Biochemist: The target is a DUF2147 domain-containing protein from Sphingomonadaceae, possibly just one domain of it, and the binder is a 74-residue minibinder.

Target: MGQAGTNGPGGRRWRVIATAGMALLAGNGAAAAQGNEAVYGVWSNAKGTLHVQTAACGEKLCGSVVWATDKAKTDSLKGGVTHLVGTQLLQEYRRTGTNSWAGRVFVPDMGRTFSSRIQRLPSGELKISGCLVGGLICKSQTWHRVP

Starting binder: QDSNWVTLFFKKNETKFGNPVLMMIRRIVAQLPDDDDDDEEEITINRRFLEFLYELAERLFGGGGSRARARLAQ

Computed backbone of the complex, before any changes:
Amino acid sequence: MGQAGTNGPGGRRWRVIATAGMALLAGNGAAAAQGNEAVYGVWSNAKGTLHVQTAACGEKLCGSVVWATDKAKTDSLKGGVTHLVGTQLLQEYRRTGTNSWAGRVFVPDMGRTFSSRIQRLPSGELKISGCLVGGLICKSQTWHRVP
Amino acid sequence: QDSNWVTLFFKKNETKFGNPVLMMIRRIVAQLPDDDDDDEEEITINRRFLEFLYELAERLFGGGGSRARARLAQ
Repeated sequence: MGQAGTNGPGGRRWRVIATAGMALLAGNGAAAAQGNEAVYGVWSNAKGTLHVQTAACGEKLCGSVVWATDKAKTDSLKGGVTHLVGTQLLQEYRRTGTNSWAGRVFVPDMGRTFSSRIQRLPSGELKISGCLVGGLICKSQTWHRVP
Repeated sequence: QDSNWVTLFFKKNETKFGNPVLMMIRRIVAQLPDDDDDDEEEITINRRFLEFLYELAERLFGGGGSRARARLAQ
């Protein structure tokens, strides 16, 4: 008789409860309500040529290229960047307010670094600025989260 | 409130201004990377720095009497 006394009694219990528990753990990962964690993720520039992953770098915020178009890779050679994917673009941002950060941005096709600010907009997008004259004059663009 | 920022939008092809302040701003921001997707640029400038640029332009041109007031083109 093929008895259900199969008796892996320990194994099946955790499978049943995992559904609820995993949802709770995923909910905890939504610490996006916290400071820097709200802007962790993968972001696309406005033109869609670069994807940048933001993460902690110590107590600061950094971002590195995780994907780029062939054109962006070719253009980065002009600035001396031969391995664009993996390059840190957003460098050591410190939080300056509830939705604002200041740091430096490296621009690969120019091979130059500029002072920079990041603002998290109410829409959930990031406004990223490059600045000159001690930060008194800036140009900005809006980055969108990659699903 | 002294950290007020002024947002300016410039068309990349529009270069004929009688306003020397706008020309100075465009020259400065030309050193920043070009966002090559838009025909306009969004520039943010500190209000006190902008006021300083206007004062500077007035001193450079106002000594001749009329230029800053007369025909600074809109």

What is the site like?

Structural biologist: It is mostly strands, with an exposed backbone edge around target L136 to S140, hydrophobic side chains such as V107, F114 and I137, and the lysines K127 and K139. The binder pairs its second strand with that edge and lays its first helix and the following loop alongside. All structures and binding effects here are computed, not measured.

Biochemist: Does changing the binder by T44S and A70L favour or disfavour binding?

Structural biologist: It is predicted to disfavour binding strongly, leaving no reliable pose. Binder T44, in the second strand, hydrogen bonds to target C138 backbone to backbone, which serine could also do. A70, in the third helix, has no lasting target contact, so the contacts don't explain the loss.

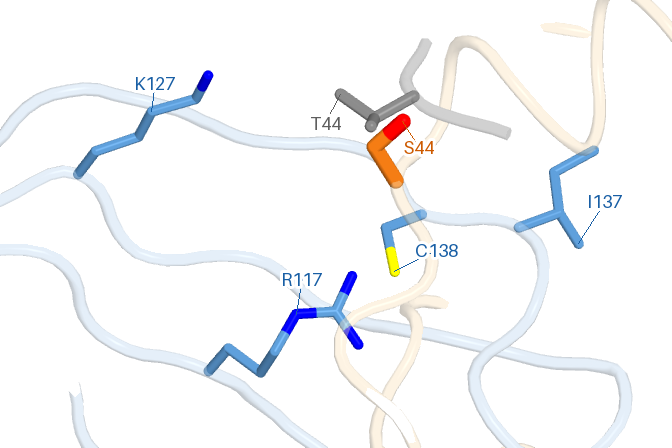
T44S overlaid on the earlier pose near target K127 and C138, with the old side chain gray, the new one orange and target residues blue. Here and below, any dashes link polar atoms that lie close in one sampled model; the text follows the consensus of the predictions, so the two can differ.

Biochemist: Would you expect L32Y with T44S to bind less well than the best design so far?

Structural biologist: Yes, far weaker binding is expected, with no dependable placement. Binder L32 sits in the loop, nestled among target F114, G130, C131, L132, C138 and K139. A larger tyrosine might not fit as things stand, but T44S is common to both setbacks.

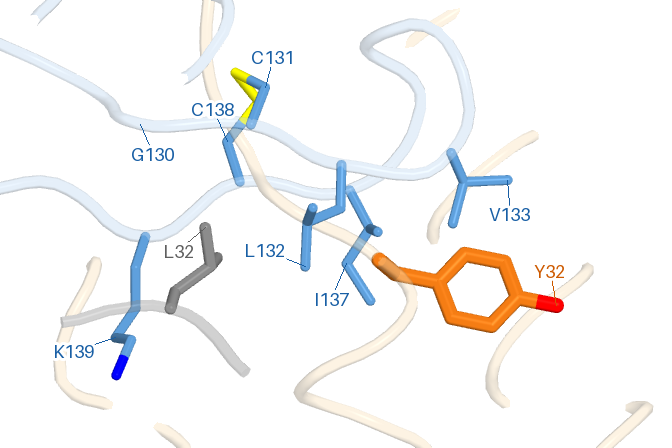
L32Y overlaid on the earlier pose near target G130, L132 and C138.

Biochemist: Any binding benefit from I25T, L32A and P33T?

Structural biologist: None; they are a large predicted liability, and the pose becomes uncertain. Binder I25, in the first helix, rests on target I137, while P33 covers V107, M110 and F114. Shrinking L32 and making those positions polar probably removes too much hydrophobic contact.

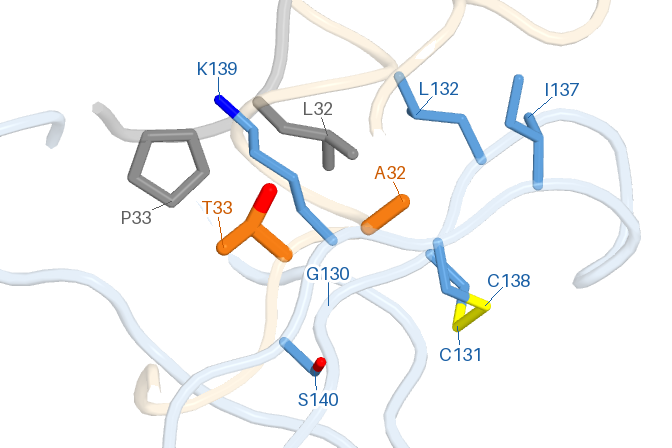
L32A and P33T overlaid on the earlier pose near target L132, I137 and K139.

Biochemist: True or false: D36S, T44S and F61Y would outperform the best design so far.

Structural biologist: False, they are predicted to underperform badly, with no settled pose. Binder D36, in the loop, only grazes target K47, and F61, in the second helix, makes no consistent contact. T44S recurs, but the contacts offer no clear cause.

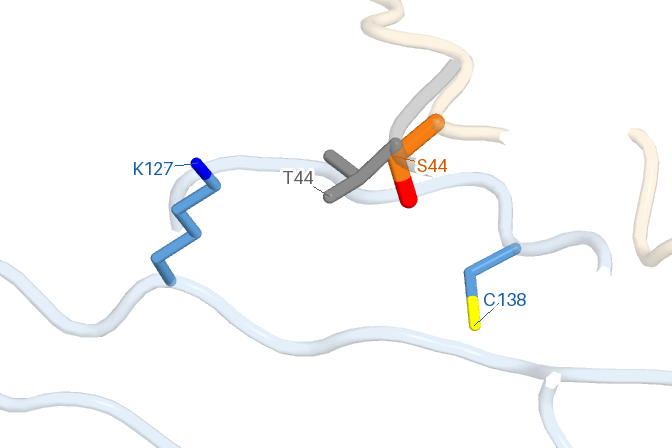
T44S with target K127 and C138.

Biochemist: How do I28V, L32F and E41D affect binding?

Structural biologist: They strongly disfavour it in the prediction, which finds no convincing pose. Binder I28, in the first helix, lies against target I137, and E41, in the second strand, against K139. Shortening both while enlarging residue 32 may spoil the fit.

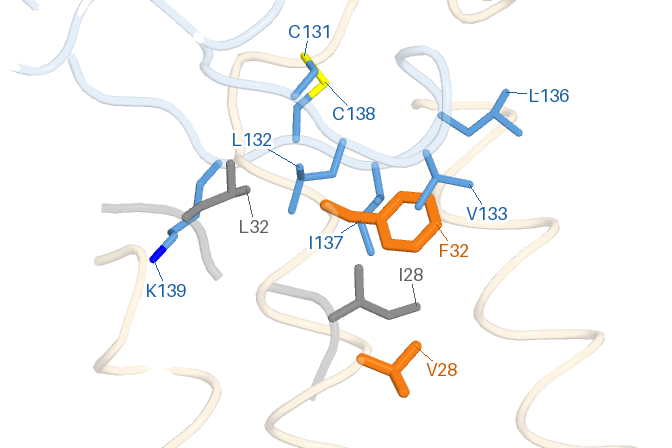
L32F and I28V overlaid on the earlier pose near target L132, I137 and K139.

Biochemist: Is the variant with I28F, L32F and E41D predicted to bind less well than the best design so far?

Structural biologist: Yes, much weaker binding is predicted, again without a trustworthy pose. Neither a smaller nor a larger residue facing target I137 rescues the shared L32F and E41D, which casts suspicion on that pair without separating them.

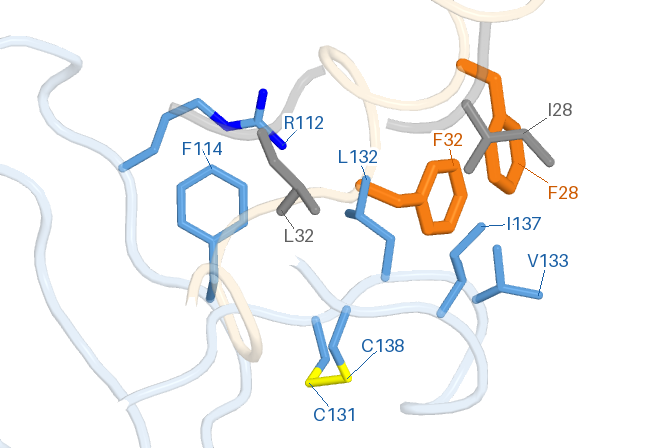
L32F and I28F overlaid on the earlier pose near target F114, L132 and I137.

Biochemist: Is anything gained from K11P, V29A and I43V?

Structural biologist: Yes, a predicted benefit, and all three carry forward. Binder residue 11, in the first strand, stays off the interface. A29 and V43 both let go of target I137, keeping a backbone hydrogen bond and a packing contact, respectively, with K139. Binder F49 now reaches I137 and W5 reaches C138, although P33's hydrogen bond to K139 and E42's salt bridge to K127 disappear. Smaller side chains may let the binder settle differently.

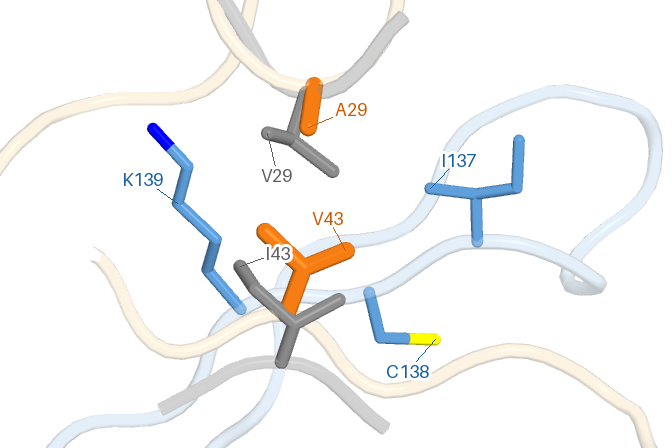
I43V and V29A with target I137, C138 and K139.

Biochemist: True or false: A30D, L32Y and E41I would beat the best design so far.

Structural biologist: True, they are predicted to beat it, and all are kept. Binder Y32 trades target C131, L132 and C138 for V105, V107 and Q141, retaining F114, G130 and K139. I41 still lies against K139, without glutamate's salt bridge, and helix residue 30 only brushes that lysine, before and after. Binder P33 and D35 gain hydrogen bonds to Q141 and N45. The ring plausibly suits this broad hydrophobic patch, though its earlier poor showing suggests context matters.

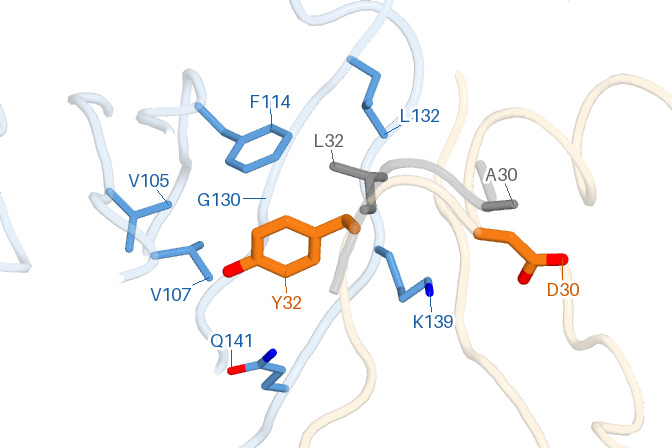
L32Y and A30D with target V105, V107, F114 and K139.

Biochemist: Do Y32N, D34N and N46D favour or disfavour binding?

Structural biologist: They heavily disfavour predicted binding, and no reliable pose remains. The binder gives up the ring at 32 and the salt bridge from loop residue D34 to target K139. N46D also puts a charge where the second strand meets hydrophobic target L136. Any of these could contribute.

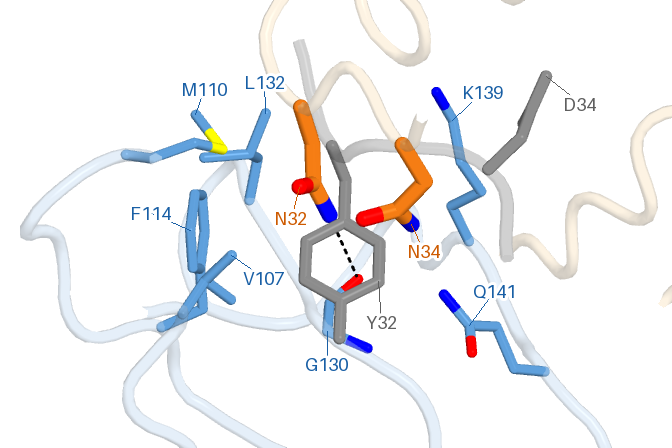
Y32N and D34N with target V107, F114 and K139.

Biochemist: Is I28L with Y32I expected to bind less well than the best design so far?

Structural biologist: Yes, weaker binding is predicted. Binder L28 keeps target I137 but loses L132 and V133. I32 returns to roughly the original leucine's contacts, abandoning V105, V107, F114 and Q141, and D34's salt bridge goes too. Being hydrophobic seems insufficient; shape and reach probably count.

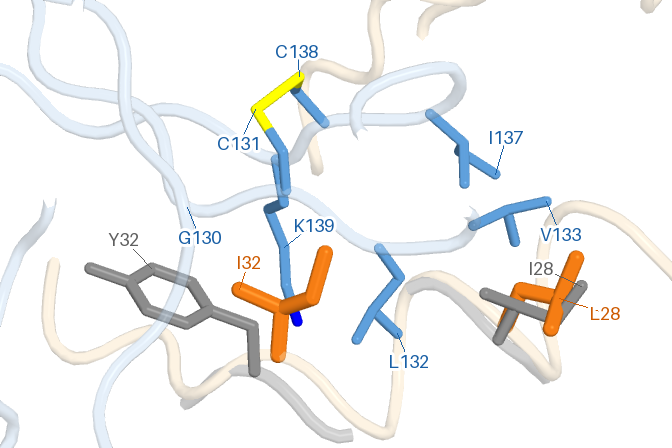
Y32I and I28L with target L132, V133, I137 and K139.

Biochemist: Any benefit from D35H, V43I and F49A?

Structural biologist: None; the modelled penalty is large. Binder H35 still touches target Q141 but lacks aspartate's hydrogen bonds to N45 and the A46 backbone. A49, in the second helix, keeps only L136, losing V133 and I137. Residue 43 makes only glancing contact either way. The lost bonds and hydrophobic cover probably outweigh a new salt bridge from binder D30 to K139.

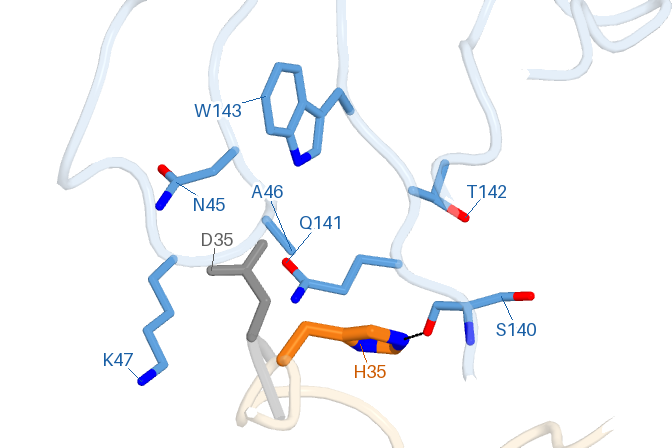
D35H with target N45, A46 and Q141.

Biochemist: True or false: E42D, N46L and F49V would improve on the best design so far.

Structural biologist: False, they are predicted to fall far short, with no dependable pose. Binder E42 forms a salt bridge with target K127 again in the current design, and pairs with the S140 backbone. Aspartate may be too short for that bridge. The other changes alter the strand's contact with L136 and remove the ring covering V133 and I137.

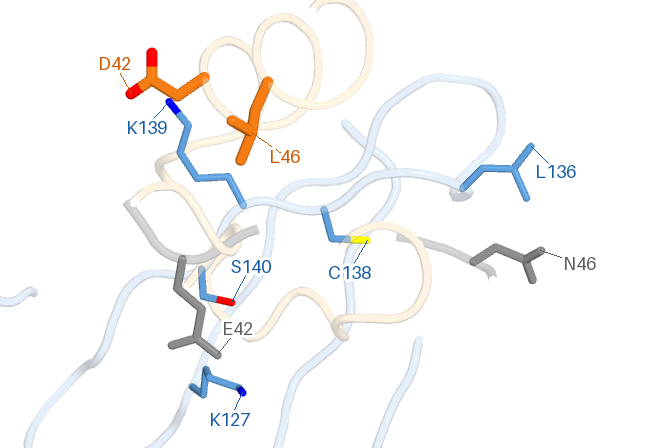
E42D and N46L overlaid on the earlier pose near target K127, L136 and S140.

Biochemist: What do D35E, D36N and I41M do for binding?

Structural biologist: They are predicted to disfavour it. Binder E35 keeps the hydrogen bond to target N45 but not to A46, N36 gains one to the T142 backbone, and M41 stays against K139. Meanwhile, binder D34 loses its salt bridge and E42 its pairing with S140. Rearranging the loop may loosen the neighbouring strand.

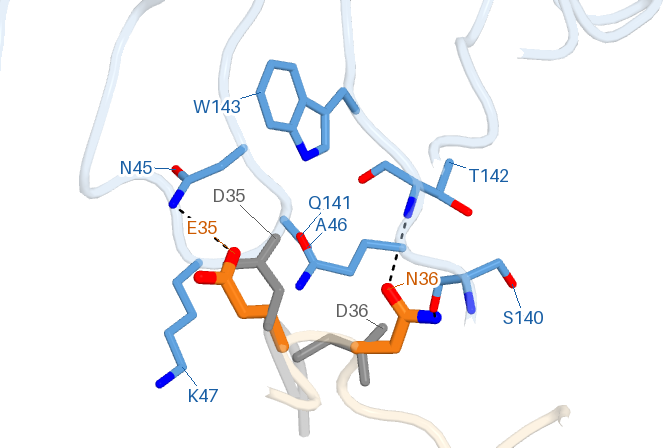
D35E and D36N with target N45, K47, Q141 and T142.

Biochemist: Would you expect D30H, Y32E and T44S to bind less well than the best design so far?

Structural biologist: Yes, far weaker binding is expected, and the placement is uncertain. Binder D30 hardly meets the target, and serine could keep residue 44's backbone bond. The likeliest cause is charged glutamate replacing the ring against target V105, V107 and F114.

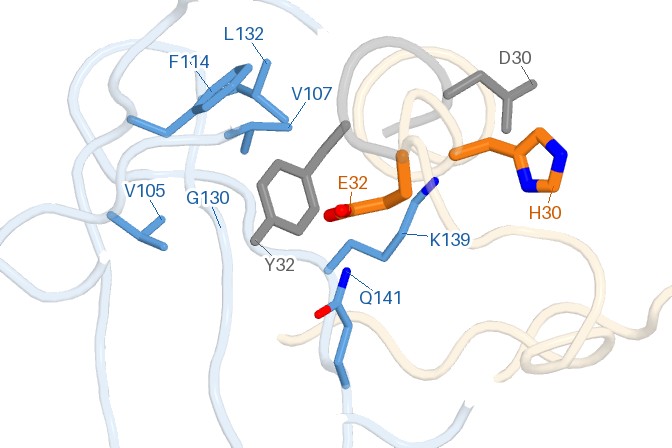
Y32E and D30H overlaid on the earlier pose near target V105, V107 and F114.

Biochemist: Does binding gain from P33F, E42F and N46V?

Structural biologist: No, they are a major predicted liability, leaving no credible pose. Binder P33 fits against target V107 and M110 and probably stiffens the loop, which phenylalanine would not. F42 cannot form the K127 salt bridge, and V46 changes the side chain beside L136. Their effects can't be separated.

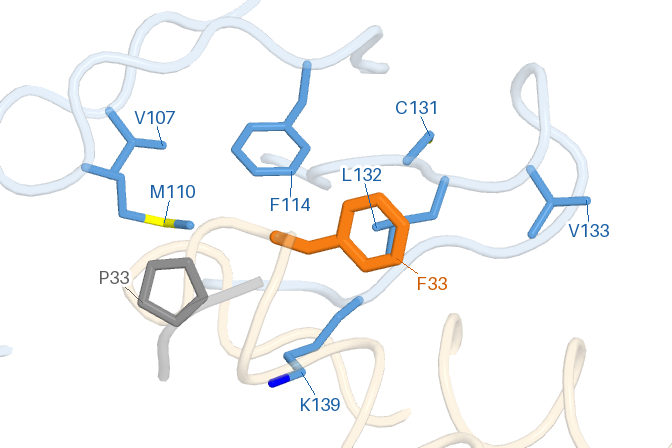
P33F overlaid on the earlier pose near target V107, M110 and F114.

Biochemist: True or false: D36S with T44S would outperform the best design so far.

Structural biologist: True, they are predicted to outperform it, and both stay. Binder S36 skims target A46, as aspartate did, and also K47, while S44 keeps the backbone bond to C138. These contacts don't explain the gain. The same pair fared badly with F61Y on the starting design, so either that change or the background matters.

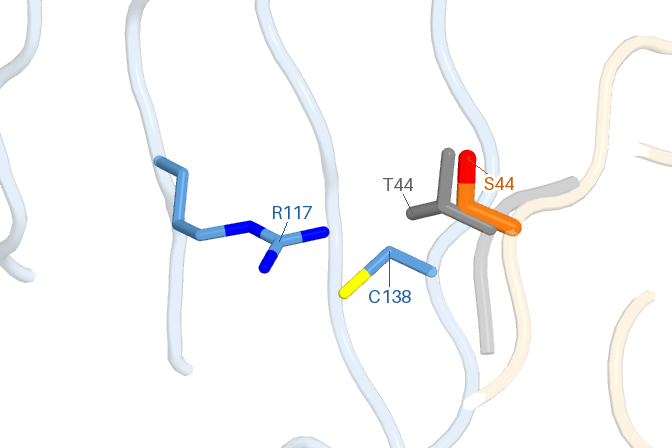
T44S with target R117 and C138.

Biochemist: Which design is best overall?

Structural biologist: That one, carrying K11P, V29A, A30D, L32Y, D36S, E41I, I43V and T44S. It is predicted to bind far better than the start, with a confidently modelled interface.

Final binder: QDSNWVTLFFPKNETKFGNPVLMMIRRIADQYPDDSDDDEIEVSINRRFLEFLYELAERLFGGGGSRARARLAQ

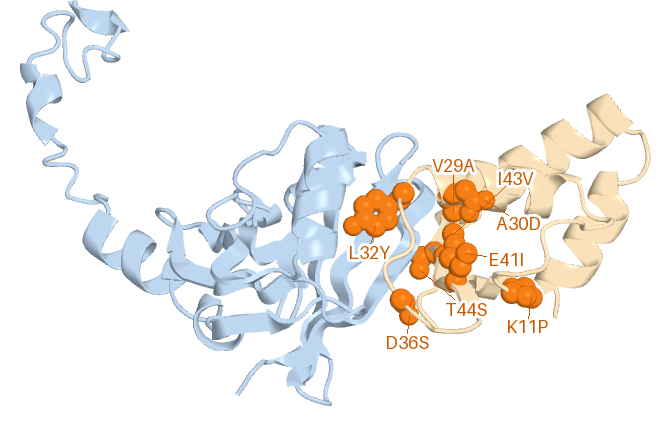
The final complex, with the target pale blue, the binder pale orange and side chains that differ from the start as orange spheres.

Biochemist: So what does this target want from a binder?

Structural biologist: The predictions favour a strand pairing through the backbone of binder 42, 44 and 46 with target S140, C138 and L136. Hydrophobic cover surrounds it: binder W5, I28, I45 and F49 over target L132, V133, L136 and I137, and I41 against K139. In the loop, they favour tyrosine at 32, reaching target V105, V107 and F114, and proline at 33 against V107 and M110. Binder D35 supplies a hydrogen bond to target N45, and E42 a salt bridge to K127.

They disfavour variants with small or charged residues at 32, a smaller side chain at 49, or replacements at 33, 35, 42 or 46. Every step combines changes, so these preferences are inferences, and L32Y and T44S show that the same change can fare differently in different company.